Client: Which surface does this minibinder cover on its target, an HTH gntR-type domain-containing protein?

The target sequence is MLDLDHLEKAQRISLTMQVEISLKGALITGSLKPGARLITKEIADKLGTSITPVREALLRLVSAGALQATPAQAFLVPEVYAGTL

The starting binder is SSLREELLEIFKGMATEQLVGNIFMLKNKIKKKGGVSKESEKKLNELNEKGAEYYKQGKKEKALEAYAEFVLILMKESPEYRKEIRKKFKIPQ

A model of the two together, with the target as the first chain:
């Protein structure tokens, strides 16, 4: 039997990676300004993808210190870099 | 080709992450709205994935080449996407 779980997981990882790179691009270019509040569904709609890879990418950016998680399923672009540099 | 060279030059002037995101959005739009043959859509999906993987590997020049080919195929096959791409990437008429 083919390992369908492995194939499906690899495809999902690729989507999350592409969303993460896209959001980094928006941060680098200033399209996402300090203080901006990021709503997962709005990002998913804009990128033309589902909510799941967007939420995963946003959480990875929080872990990297590029964003802050807030209550109520929102993310904040920090005014000052607060990562683990 | 001249258009390919122009695209590569434009893409070199962009933040690569911005280019990755723009191509990702085009790929998702094609999936939702169509506008190209199924054979071309398969090739375009492969090029998007290849470009993102090359970027992840730090192979920026190869990523740009994959994305230039993506855009060339799409521009040749669809007048509607051609117009959108020229506006998005500020390509001269």
């Amino acid at each position: 039997m083919l390992d369908l779980d492995h194939l499906e997981k690899a495809q999902r990882i690729s989507l999350t990676m592409q969303v993460e790179i896209s959001l980094k691009g928006a941060l680098i270019t200033g399209s996402l300004k300090p203080g901006a509040r990021l709503i997962t569904k709005e990002i998913a709609d804009k990128l033309g993808t589902s909510i799941t890879p967007v939420r995963e990418a946003l959480l990875r950016l929080v872990s990297a210190g590029a964003l802050q998680a807030t209550p109520a399923q929102a993310f904040l672009v920090p005014e000052v870099y607060a990562g683990t540099l | 080709s001249s258009l390919r060279e122009e695209l590569l030059e434009i893409f070199k002037g962009m933040a690569t992450e911005q280019l990755v995101g723009n191509i990702f959005m085009l790929k998702n739009k094609i999936k939702k709205k169509g506008g190209v043959s199924k054979e071309s859509e398969k090739k375009l999906n492969e090029l998007n994935e290849k470009g993102a993987e090359y970027y992840k590997q730090g192979k920026k020049e190869k990523a740009l080449e994959a994305y230039a080919e993506f855009v060339l195929i799409l521009m040749k096959e669809s007048p509607e996407y051609r117009k959108e791409i020229r506006k998005k990437f500020k390509i001269p008429q």

Consultant: It covers a mostly helical patch: the target's stretch from Leu15 to Thr29, plus Leu47 and the loop just after it. The binder's second and third helices lie against this surface. All structures and binding effects here are computed and would need confirming by experiment.

Client: Would a mutant with Lys32Met, Ala52Arg and Tyr55Phe bind less well than the starting design?

Consultant: Yes, it is predicted to bind less well. Originally, binder Lys32, Ala52 and Tyr55 rest against target Gly48, Gln18 and Ile21, respectively. The mutant has no reliable placement, and no single substitution can be blamed. The starting sequence remains our working design.

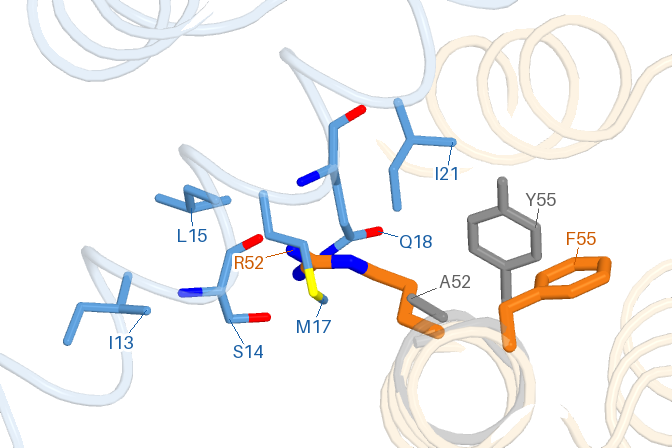
Ala52Arg and Tyr55Phe, laid onto the earlier pose near target Met17, Gln18 and Ile21, with old side chains gray, new ones orange and target residues blue. Dashes in these pictures mark polar contacts in a single prediction; the text goes by what most predictions agree on, which may be fewer bonds.

Client: Can the Asn28Gln mutant out-bind the working design?

Consultant: No, it falls short in the prediction. Binder Asn28, in the second helix, hydrogen-bonds to the backbone of target Leu47 and touches Gly48. With glutamine the pose is uncertain. The amide is the same, but an extra methylene may carry it past its partner.

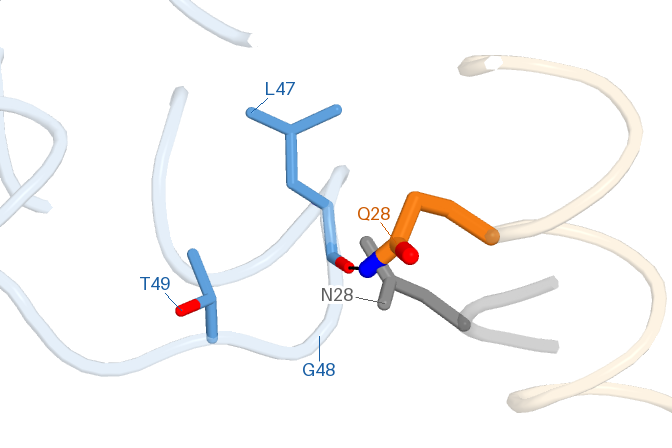
Asn28Gln beside target Leu47, Gly48 and Thr49.

Client: What happens to binding if we go with Glu17Phe?

Consultant: Predicted binding gets weaker. Binder Glu17, also in the second helix, lies against target Ile21 and Ile28. Those oily neighbors might seem to invite phenylalanine, yet no dependable pose emerges. A rigid ring may fit poorly where a flexible chain sits.

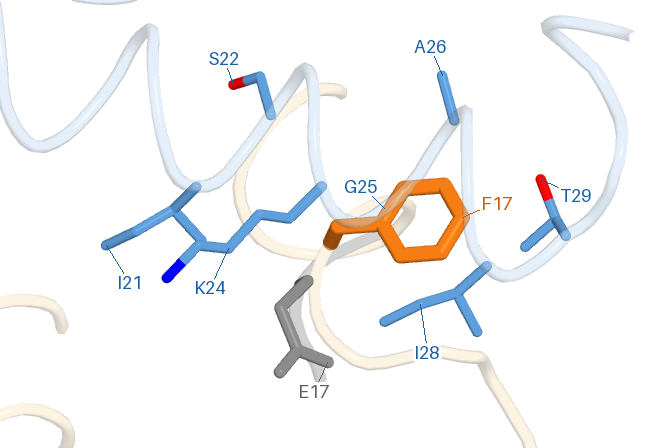
Glu17Phe, laid onto the earlier pose near target Ile21, Lys24 and Ile28.

Client: Is the Lys32Gln mutant worse at binding than the working design?

Consultant: Yes, it is modelled as worse. Binder Lys32 reaches from the second helix to Gly48 in the target's loop, while the glutamine mutant cannot be placed with confidence. Lysine's length or charge could matter, though that contact doesn't tell us which.

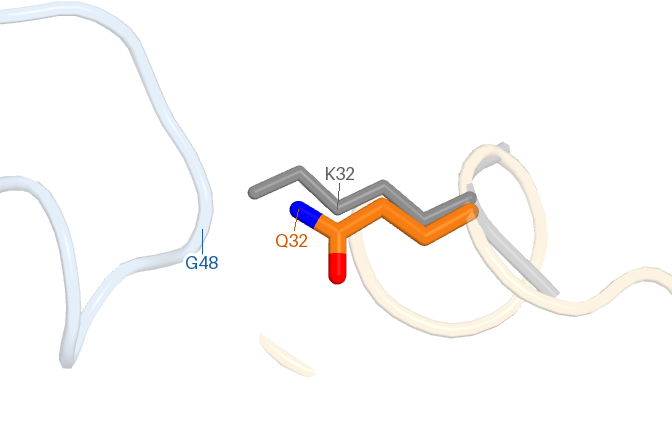
Lys32Gln, laid onto the earlier pose near target Gly48.

Client: Is binding diminished in the Gln18Glu mutant?

Consultant: No, it is predicted to be enhanced. Position 18 of the binder's second helix touches target Thr29 before and after. The shape is similar and a negative charge is added, but the unchanged contact doesn't explain the gain. Glu18 enters the working design.

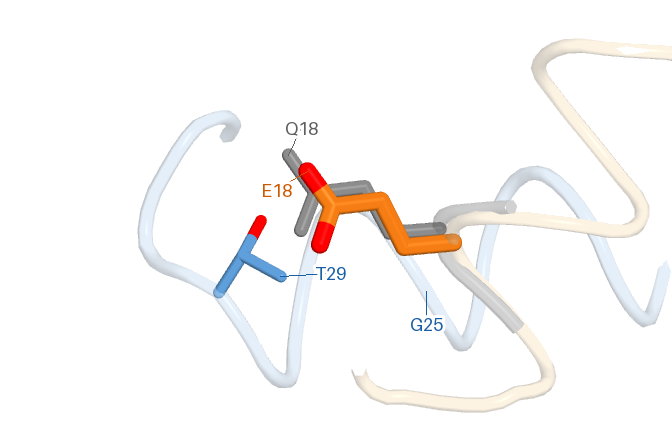
Gln18Glu near target Gly25 and Thr29.

Client: Is binding preserved with Val20Glu?

Consultant: No, the computed binding is greatly reduced. Binder Val20, in the second helix, makes a hydrophobic contact with target Ile21, and glutamate leaves the pose in doubt. Pressing a charge against that hydrocarbon probably strips away its water with nothing in return.

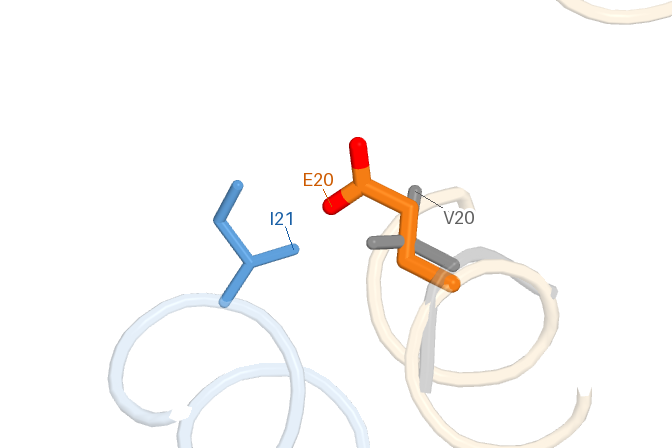
Val20Glu, laid onto the earlier pose near target Ile21.

Client: Would the Lys56Arg mutant bind less well than the working design?

Consultant: Yes, less well, as modelled. Binder Lys56 sits in the third helix against target Met17. Arginine keeps the positive charge but gives no trustworthy pose, so its broader tip may be hard to accommodate.

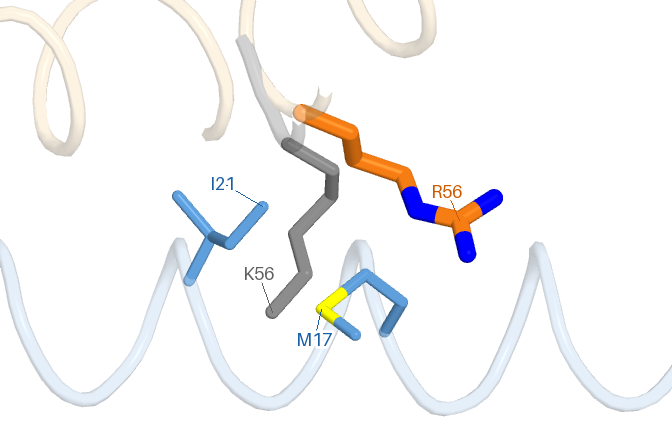
Lys56Arg near target Met17 and Ile21.

Client: Can Lys32Tyr out-bind the working design?

Consultant: No, it is expected to fall far short. Lysine's contact with target Gly48 gives way to an unresolved placement. As with glutamine, the long, flexible cation is gone, and a stiff ring may suit this loop even less.

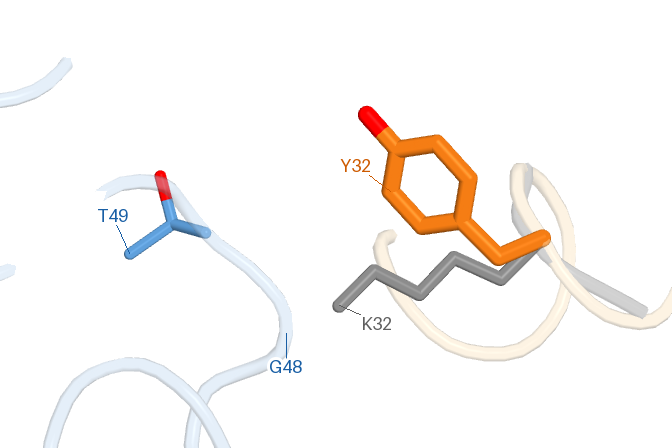
Lys32Tyr, laid onto the earlier pose near target Gly48 and Thr49.

Client: What happens to binding with Ala52Val?

Consultant: It improves in the prediction. Both residues meet target Gln18 from the binder's third helix. Valine's extra methyl groups plausibly fill the space there more snugly. The working design takes Val52 alongside Glu18.

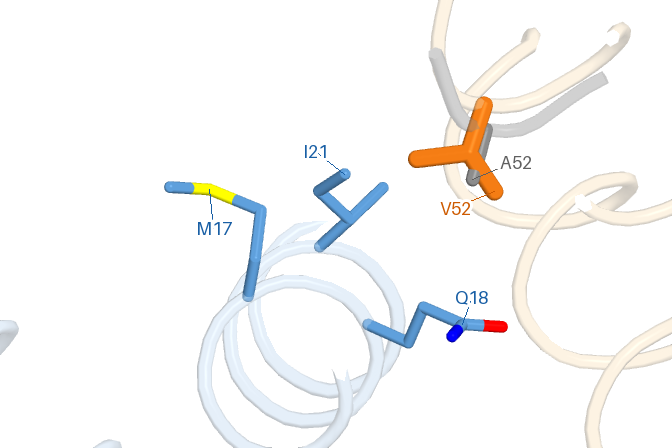
Ala52Val near target Met17, Gln18 and Ile21.

Client: Is the Lys56Glu mutant worse at binding than the working design?

Consultant: No, it is predicted to be better. Glutamate keeps lysine's contact with target Met17. Given the arginine result, this spot may prefer a shorter side chain or one without positive charge. Glu56 is carried forward.

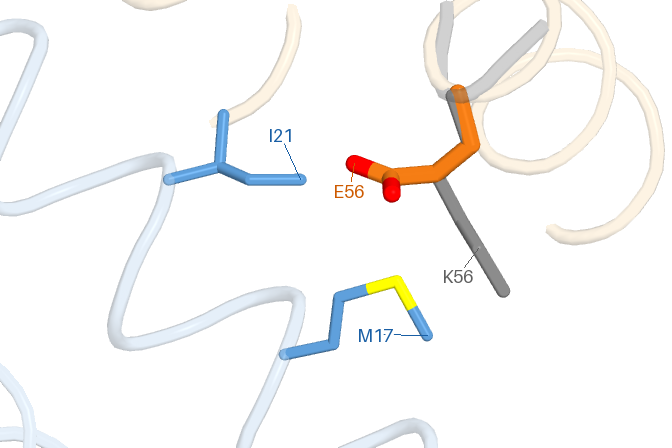
Lys56Glu near target Met17 and Ile21.

Client: Is binding diminished by Met25Pro?

Consultant: No, modelled binding is about the same. Proline, like methionine, offers a nonpolar surface to target Leu47. It often disrupts helices, but seems tolerated at this point in the binder's second helix. With no clear gain, the working design keeps Met25.

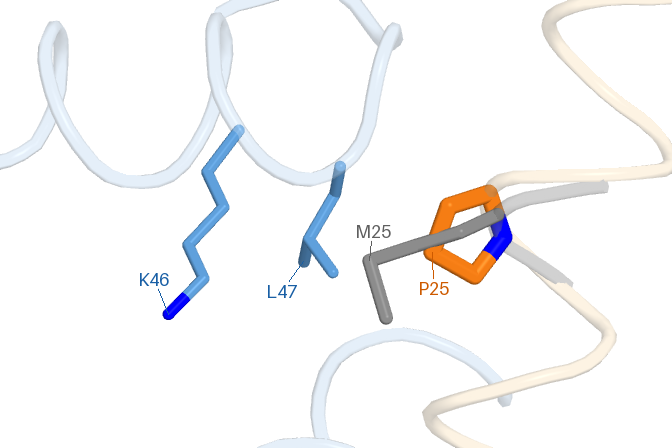
Met25Pro near target Lys46 and Leu47.

Client: Is binding preserved in the Tyr55Ile mutant?

Consultant: No, predicted binding drops sharply. Binder Tyr55 extends from the third helix onto target Ile21, whereas isoleucine makes no lasting contact with the target. Being hydrophobic is apparently insufficient without the ring's reach and breadth.

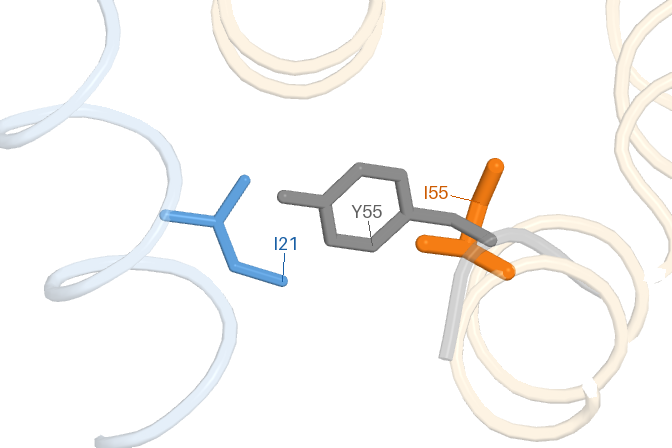
Tyr55Ile near target Ile21.

Client: Would Glu56Gln bind less well than the working design?

Consultant: No, about as well, by the prediction. Either side chain rests on target Met17. That suggests the earlier gain came from shedding lysine's length or positive charge, with no need for an acid. Glu56 stays.

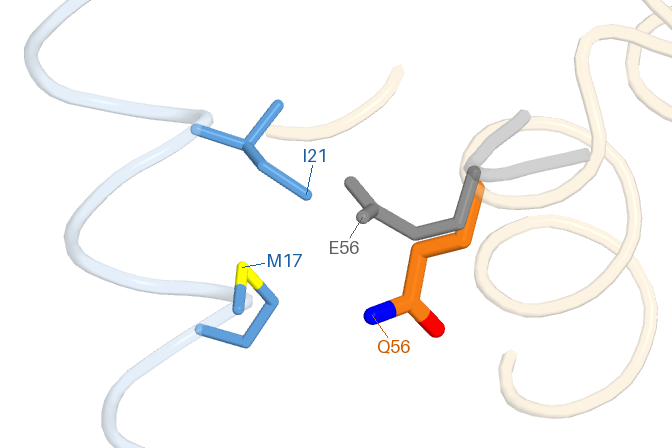
Glu56Gln near target Met17 and Ile21.

Client: Can the Glu17His mutant out-bind the working design?

Consultant: No, its computed binding is far weaker. By now binder Glu17 touches target Lys24 as well as Ile21 and Ile28, and histidine yields no convincing pose. Like phenylalanine, it replaces a flexible acid with a ring, possibly spoiling both the fit and an attraction to that lysine.

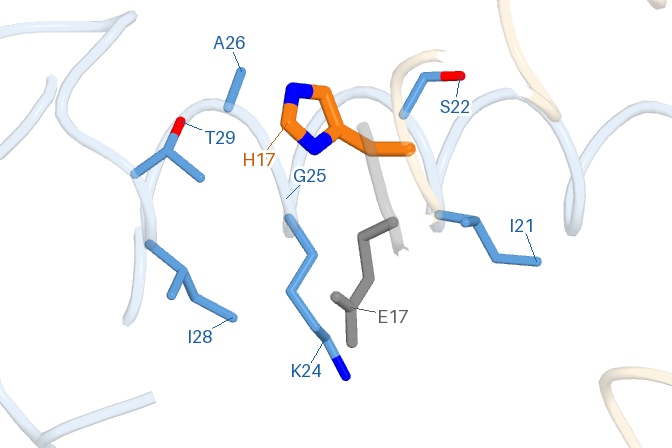
Glu17His near target Ile21, Lys24 and Ile28.

Client: What happens to binding if we choose Glu18Met?

Consultant: It is expected to weaken. Methionine keeps glutamate's contact with target Thr29 and also reaches Gly25, so touching more of the target is no guarantee of a gain. Since glutamate also beats glutamine here, its charge may be what helps.

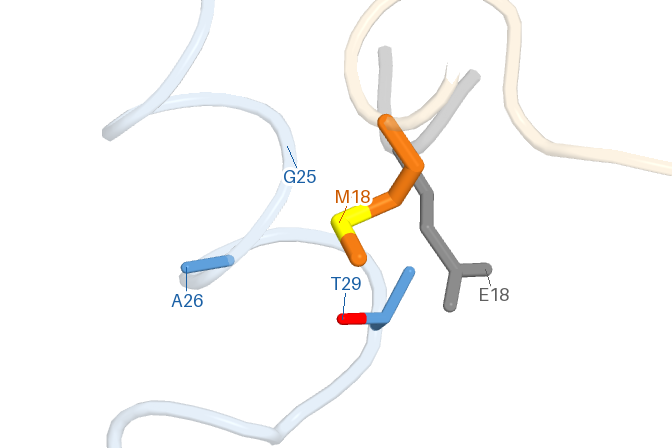
Glu18Met near target Gly25, Ala26 and Thr29.

Client: Is a mutant with Ala15Pro, Met25Pro and Lys27Arg worse at binding than the working design?

Consultant: No, it is predicted to be better, and all three are kept. In a binder loop, Ala15 only grazes target Ile28 and Thr29, while Pro15 settles against Ile28. Pro25 retains the contact with target Leu47. In the second helix, Lys27 brushes target Gln18, and Arg27 brushes Leu15 instead. Met25Pro alone is neutral, which points toward the other substitutions or the combination, but their shares can't be separated.

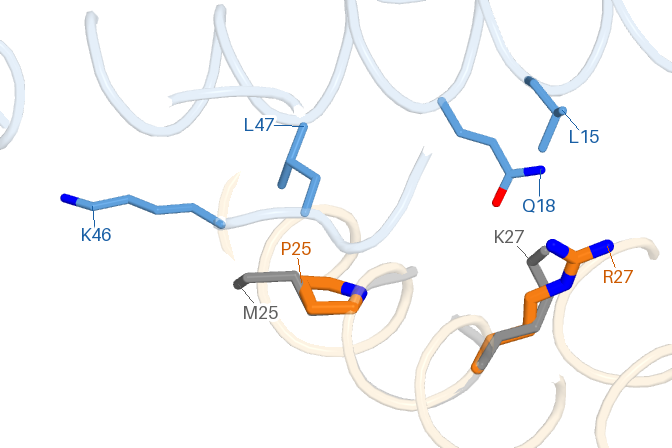
Met25Pro and Lys27Arg with target Leu15, Gln18, Lys46 and Leu47.

Client: Which design is best overall?

Consultant: That last mutant, which combines Ala15Pro, Gln18Glu, Met25Pro, Lys27Arg, Ala52Val and Lys56Glu. Its predicted binding is far better than the starting design's, and its interface is modelled with confidence.

Its sequence is SSLREELLEIFKGMPTEELVGNIFPLRNKIKKKGGVSKESEKKLNELNEKGVEYYEQGKKEKALEAYAEFVLILMKESPEYRKEIRKKFKIPQ

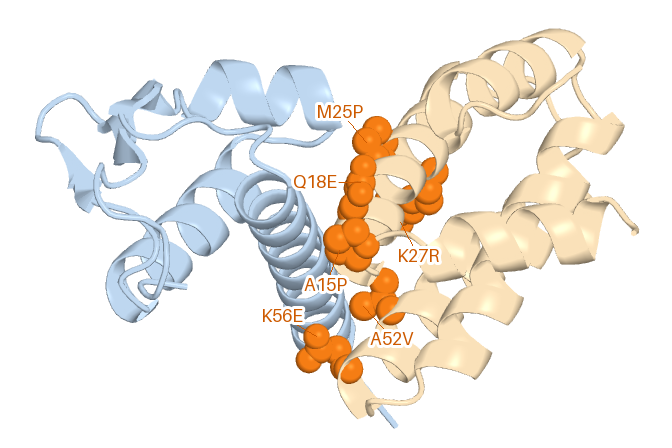
The whole final complex, with the target pale blue, the binder pale orange and side chains that differ from the start as orange spheres.

Client: So what does this target want from a binder?

Consultant: The predictions favor nonpolar cover for target Ile21, supplied by the binder's compact Val20 and aromatic Tyr55. Binder Phe24 spans target Leu15, Gln18, Val19 and Thr49, and binder Asn48 hydrogen-bonds to target Gln18, though neither is tested by substitution. Binder Asn28 appears to have a suitable length for its hydrogen bond to the target's Leu47 backbone.

Around these, they favor glutamate at binder positions 17 and 18, valine at 52, and glutamate or glutamine at 56. Methionine or proline serves at 25, while Pro15 and Arg27 have support only as part of their combination. Lysine remains preferred at 32, even though it is not among the final interface contacts.

On the binder, they argue against rings at 17 or 32, glutamine at 28 or 32, methionine at 18, an acid at 20, isoleucine in place of the ring at 55, and long, positively charged side chains at 56.